# Reshaping a minibinder against a Hahella antiterminator

The starting design is an 85-residue helical minibinder that rests mainly its first and third helices against a transcriptional antiterminator from Hahella.

Target sequence: MTSDYKPITCDRHDFLEIACLYHYDITIETIDEQRIRGQAVTTRTLADKTEWLVYKCDDSTRQIHLDRIKAITPLAPMARFQRQNIN

Starting design: NKLQEEREAFRDDVGAALKKGIPSPETVKSFKTRYEQLLKAAKNDPTIKRKVNFTYRFLMPVTAEQIAAASGISVAEAAALLANQ

Structure prediction before any mutation:
Amino acid sequence: MTSDYKPITCDRHDFLEIACLYHYDITIETIDEQRIRGQAVTTRTLADKTEWLVYKCDDSTRQIHLDRIKAITPLAPMARFQRQNIN
Amino acid sequence: NKLQEEREAFRDDVGAALKKGIPSPETVKSFKTRYEQLLKAAKNDPTIKRKVNFTYRFLMPVTAEQIAAASGISVAEAAALLANQ
């Protein structure tokens, strides 16, 4: 199937949309080497054109600027992707 | 922002449908209507347009694969059926 079927072409930010589509539990690696675990909720673009990932962590909703994300890794074994660099 | 909320609802509903298996052709048609409404509403917002298009694109190839597997037809045949709706 994959050899005879071209998969959806993804740029680096599209993996964040997939994570939000399925609400994956992910590990977020930051560019300053921190690791955050959360459930992906959505991405949002603010009036100043900055883009943020909204995620749930310990029953609270948090957000992180996309430029601060080094990589994301879904925890589910059946996730559509493995660790993907964002920046 | 009301448009951002509608985009998020669309993505969530598509994700929920894909988790349930192969969406019916009627369900896919309903998503197509919402997709077209969102594109029209987002005509001046290229970031929202890109995200709406990505969600809809993701639906088509996965739906074709699921239909092909369930129906015993090729992925190309399933994709053609979806494209003609």

On helix 1, the binder's Gln4, Arg7, Glu8 and Arg11 make polar contacts along the target strand from Val41 to Arg44. On helix 3, its Phe54 and Phe58 cover a target helix carrying Glu17, Ile18 and Leu21, while its Lys51 reaches the target's Thr43 and Glu51.

Every structure and binding change here comes from a computer prediction, not a measurement. Each mutant is compared with the working design, the best one so far.

## Q4N

Q4N is predicted to diminish binding. The binder's Gln4 hydrogen-bonds to the backbone of target Thr43, whereas asparagine only grazes target Arg44. The amide is the same, but one carbon less probably leaves it out of reach.

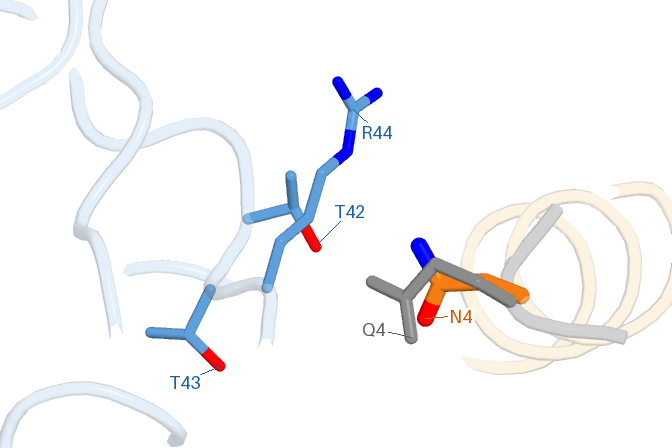
Q4N beside target Thr42, Thr43 and Arg44, with the old side chain gray, the new one orange and the target's residues blue. Dashes in these pictures mark polar contacts in a single prediction; the text counts only contacts that most of the models share.

## L18W + V62F

This pair ranks far lower, with no reliable bound arrangement. The binder's Leu18 on helix 1 had leaned against target Tyr22, while Val62 on helix 3 had no consistent partner. Either new ring might crowd the fit.

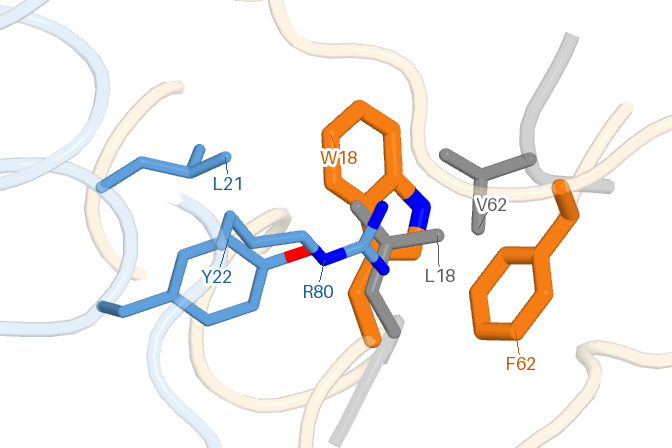
L18W + V62F laid onto the earlier pose, near target Leu21, Tyr22 and Arg80.

## Q4L + F58L

Q4L + F58L is computed to be strongly unfavorable, and its placement is uncertain. Leucine cannot make the binder's Gln4 hydrogen bond, and it offers less surface than Phe58, which had spanned target Ile8, Ile18, Leu21 and Arg80. Both losses could matter.

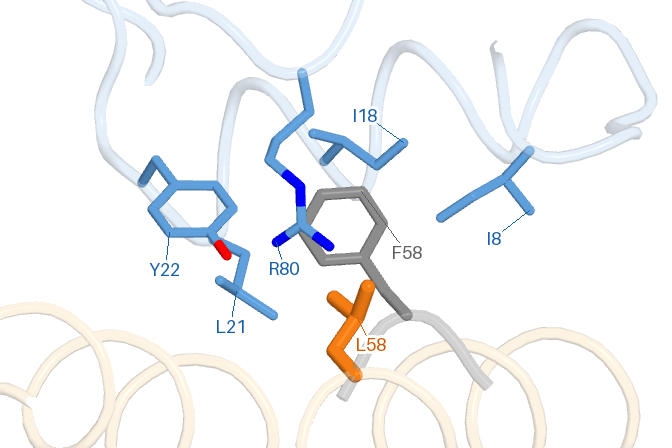
F58L among target Ile8, Ile18, Leu21, Tyr22 and Arg80.

## E8D + E65F

Together these swaps are predicted to boost binding, and the mutant becomes the working design. The binder's Asp8 keeps the hydrogen bond to target Thr42 and salt bridge to Arg44, and neighboring Arg7 gains hydrogen bonds to target Thr42 and Thr43. On helix 3, Phe65 gives up the glutamate's contact with target Tyr5, and some hydrophobic packing fades elsewhere. The shorter acid may let helix 1 settle better, though neither swap is tested alone.

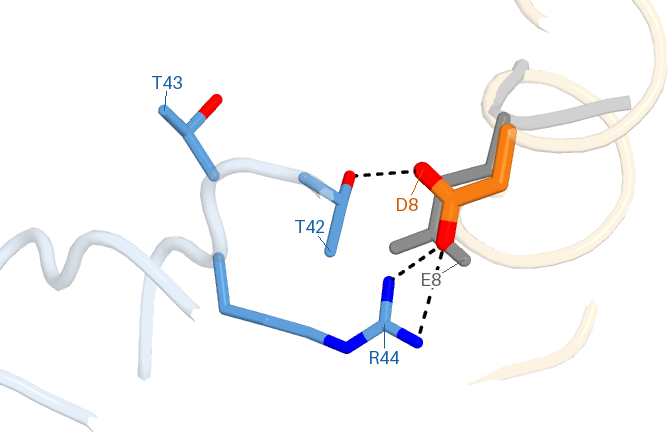
E8D facing target Thr42, Thr43 and Arg44.

## L18S + K51R

Predicted binding falls sharply with L18S + K51R, which finds no dependable pose. The binder's Leu18 was by now only brushing target Leu21 and Tyr22, but Lys51 engaged target Glu17, Thr43 and Glu51. Arginine keeps the charge, so its bulkier tip may be the trouble, or serine may weaken helix 1.

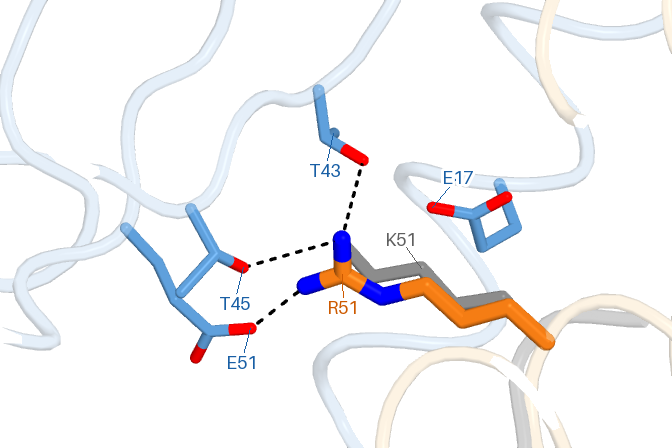
K51R near target Glu17, Thr43, Thr45 and Glu51.

## G15F

On its own, G15F ranks far lower and leaves the complex poorly defined. The binder's Gly15, on helix 1, just skims target Leu21. A phenyl ring probably has no room there.

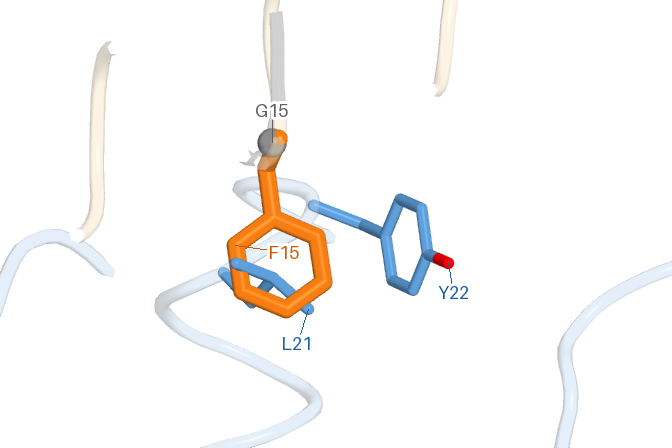
G15F laid onto the earlier pose, beside target Leu21 and Tyr22.

## R11H + K51F

These swaps are predicted to impair binding severely, with no clear docking position. The binder's Arg11 had lain across target Cys20 and Leu21 while hydrogen-bonding to Thr42 and the Val41 backbone. Histidine lacks that reach, and phenylalanine cannot replace the polar bonds of binder Lys51.

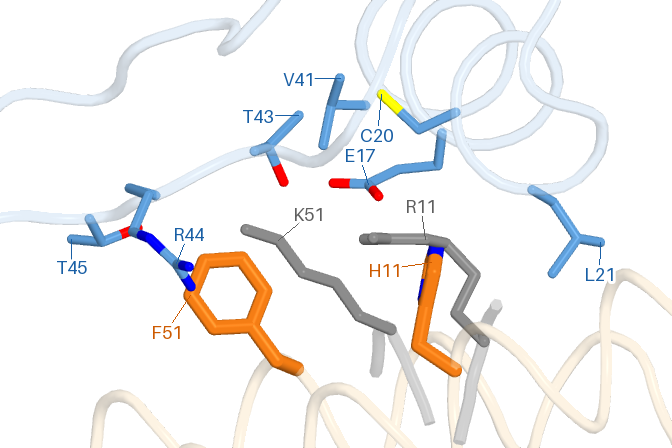
R11H + K51F around target Glu17, Cys20, Leu21, Val41 and Thr43.

## R7D + F54E

R7D + F54E is computed to be highly unfavorable, and no convincing complex forms. The binder's Arg7 had paired with target Glu17, and Phe54 had covered target Asp14, Glu17 and Ile18. Adding acids beside this acidic surface plausibly causes repulsion.

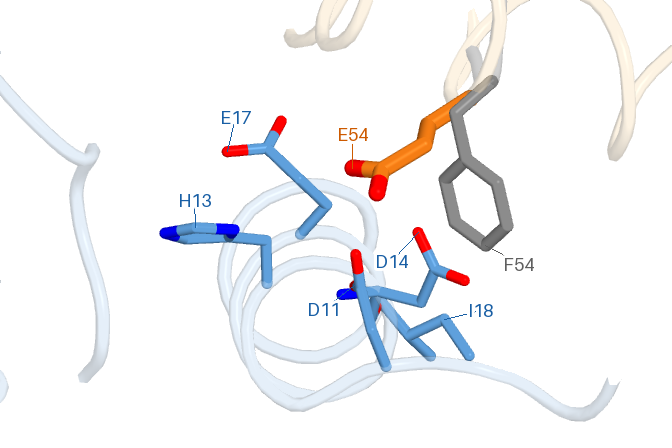
F54E laid onto the earlier pose, near target Asp14, Glu17 and Ile18.

## F54K + F58L

This mutant ranks far below the working design, its position unresolved. Lysine might seem to suit target Asp14 and Glu17, but the binder loses both rings that covered target Ile18. Charge apparently cannot make up for that packing.

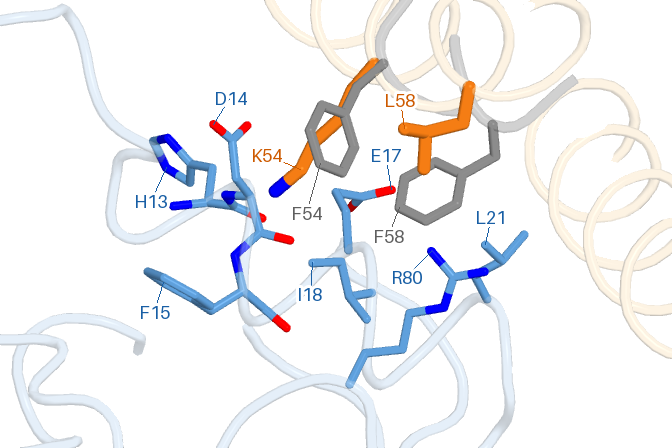
F54K + F58L laid onto the earlier pose, over target Asp14, Glu17, Ile18 and Leu21.

## K51F + F58N

The pair is predicted to diminish binding greatly. The binder's Phe51 still touches target Glu17 but loses the bonds to Thr43 and Glu51. Binder Asn58 keeps target Leu21 and hydrogen-bonds to Arg80, yet leaves Ile18. Binder Arg7 also loses its salt bridge, so the new hydrogen bond seems a poor exchange.

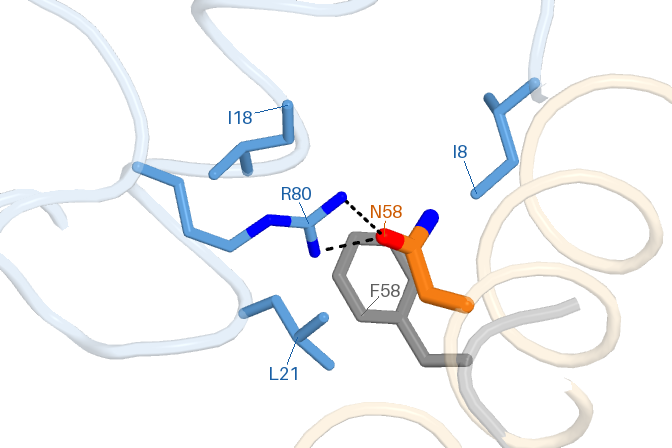
F58N with the old binder laid onto the new pose, near target Ile18, Leu21 and Arg80.

## Q4L + R7H

Q4L + R7H ranks much lower. The binder's Gln4, which here bonded to the target Thr45 backbone, becomes a leucine that merely brushes Arg44. Binder His7 hardly reaches target Glu17 and drops the arginine's bonds to Thr42 and Thr43. Binder Lys51 switches its salt bridge from target Glu51 to Glu17, apparently without compensating.

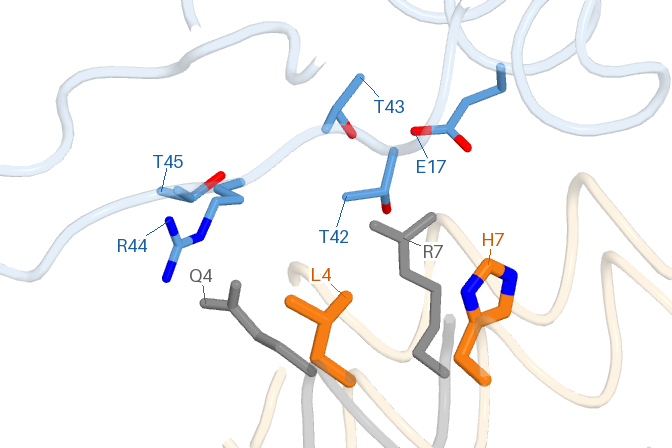
R7H + Q4L alongside target Glu17 and Thr42 through Thr45.

## D8N + F58L

The computed effect is strongly unfavorable, and the binder shifts position. Its Asn8 hydrogen-bonds to target Thr42 and the Thr43 backbone but has no charge to pair with Arg44. Its Leu58 retreats from target Ile18 and Arg80, scarcely meeting Leu21. Both helices seem to lose a foothold.

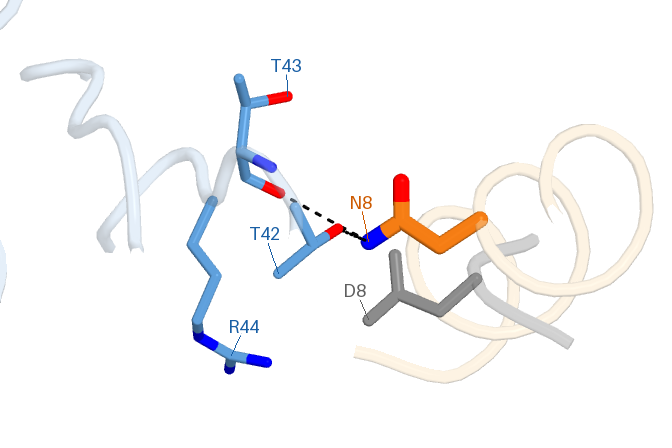
D8N beside target Thr42, Thr43 and Arg44.

## D8S + F54H

A large drop in binding is predicted for D8S + F54H, with no trustworthy pose. Serine removes the binder's charge opposite target Arg44. Histidine retains a ring at binder position 54, but a smaller, more polar one that may suit target Ile18 less well.

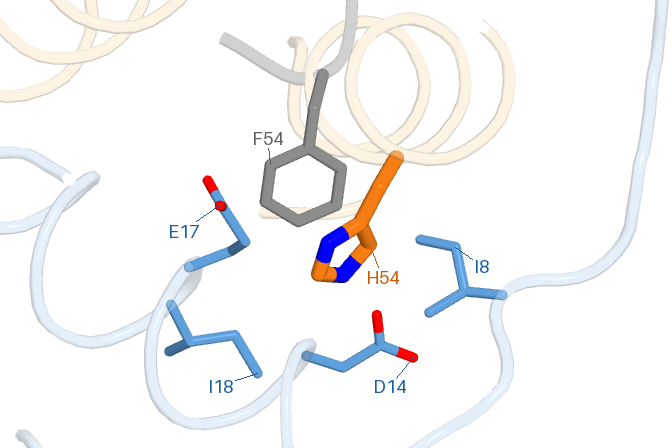
F54H near target Ile8, Asp14, Glu17 and Ile18.

## R50Y + T55S

These helix 3 swaps are predicted to impair binding. The binder's Tyr50 stays against target His13 and hydrogen-bonds to Asp14, but forfeits the arginine's salt bridges to Asp11 and Asp14. Binder Ser55 loses a faint touch on target Leu21. Lost charge is a plausible cause, though polar bonds also disappear elsewhere.

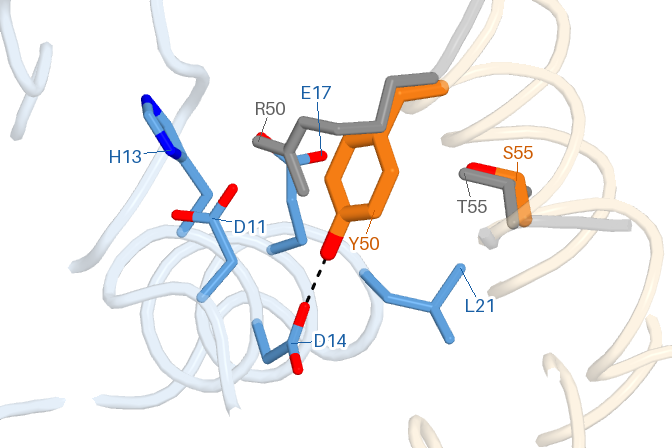
R50Y + T55S near target Asp11, His13, Asp14 and Leu21.

## D8E + R11A

This combination ranks far lower. The binder's restored Glu8 still pairs with target Arg44, but Arg7 loses the hydrogen bonds it gained earlier. Binder Ala11 abandons target Cys20, Val41 and Thr42 and only skims Leu21. That truncation looks costly, although the reversal may contribute.

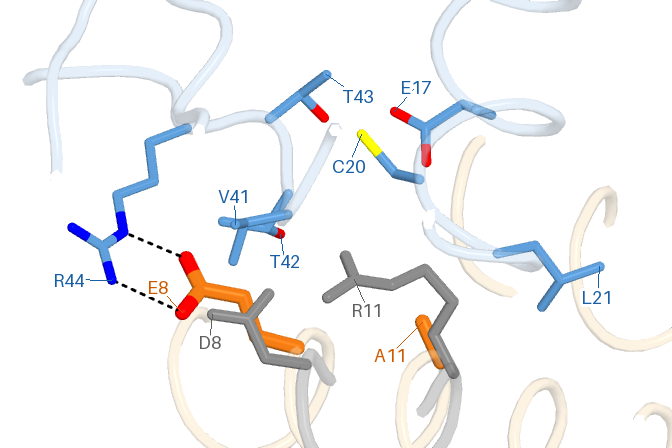
R11A + D8E facing target Cys20, Leu21 and Val41 through Arg44.

## L81K

L81K is computed to be favorable and joins the working design. Neither residue at this helix 4 position holds a contact with the target, though binder Phe54 regains target Cys10. The contacts offer no clear explanation.

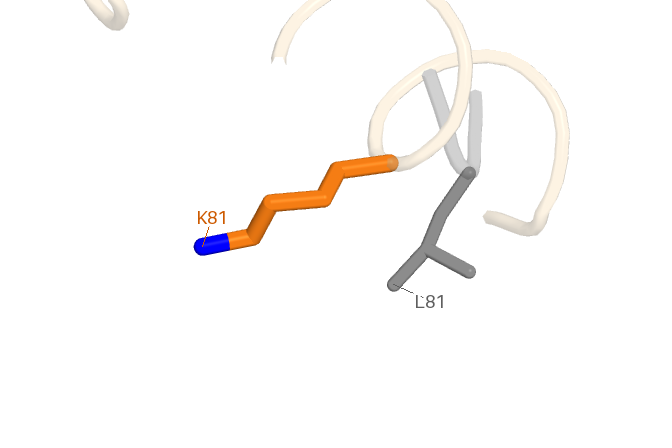
L81K, with no target residue close enough to be drawn.

## P61M + F65E

This pair is predicted to improve binding and is carried forward. The binder's Pro61 had touched target Tyr5 and Ile8, and Met61 keeps only Ile8. Restored binder Glu65 forms a salt bridge with target Arg80, where phenylalanine had no partner, while binder Val62 leaves that arginine. The charge pair may help, as may methionine's better fit to a helix.

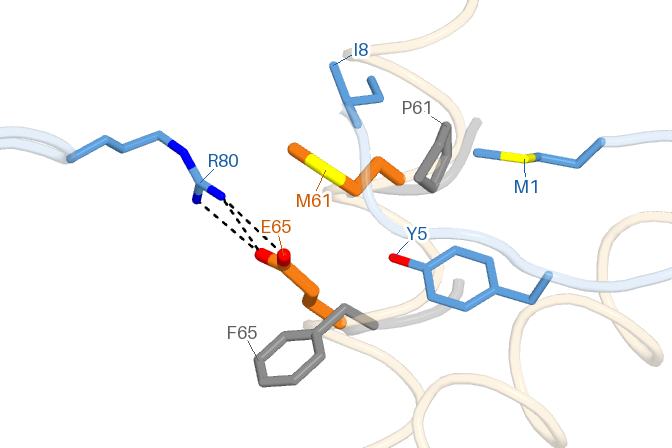
P61M + F65E near target Tyr5, Ile8 and Arg80.

## R7N + M61F

Predicted binding is essentially unchanged, so the working design stands. The binder's Asn7 loses the arginine's contacts, but Arg11 takes over the salt bridge to target Glu17. Binder Phe61 extends beyond target Ile8 to Tyr5 and Pro7. Gains and losses may cancel.

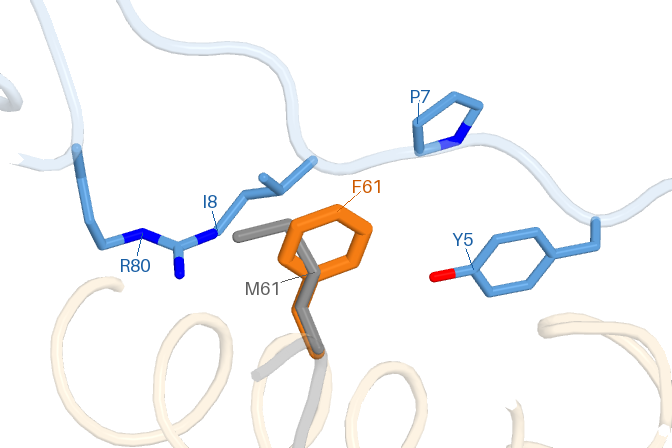
M61F against target Tyr5, Pro7 and Ile8, with Arg80 nearby.

## The final design

The best design carries E8D + P61M + L81K, with position 65 back at its original glutamate. It ranks far higher than the start, and its interface is predicted with confidence.

Final design: NKLQEERDAFRDDVGAALKKGIPSPETVKSFKTRYEQLLKAAKNDPTIKRKVNFTYRFLMMVTAEQIAAASGISVAEAAAKLANQ

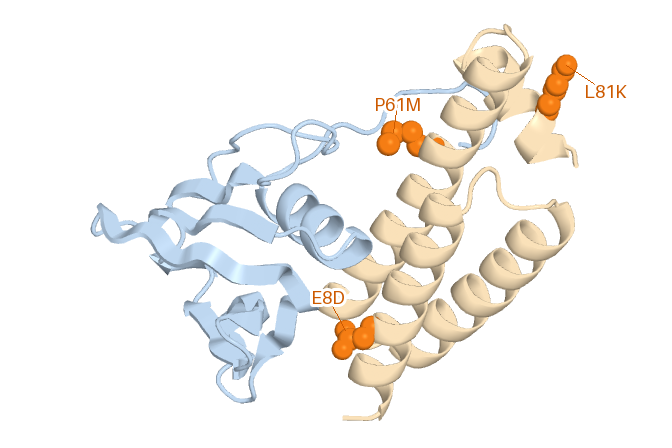
The final complex, with the target pale blue, the binder pale orange and side chains that differ from the start as orange spheres.

## What this target wants

Along the target's strand, the predictions favor a polar helix 1: glutamine at binder position 4 to reach the backbone, an acid at 8 opposite target Arg44, and arginine at 11 spanning target Leu21 and Thr42. Binder Arg7 is well connected, but can be replaced in at least one setting.

On helix 3, they favor phenylalanines at binder positions 54 and 58 over target Ile18 and Leu21, with Arg50 and Lys51 facing nearby target acids. At the edge, a hydrophobic residue at binder position 61 suits target Ile8, and glutamate at 65 complements target Arg80.

The predictions argue against bulk at binder position 15, new acids near target Asp14 and Glu17, and smaller or polar replacements for the phenylalanines. Most of these preferences come from paired swaps, so each position's share remains uncertain.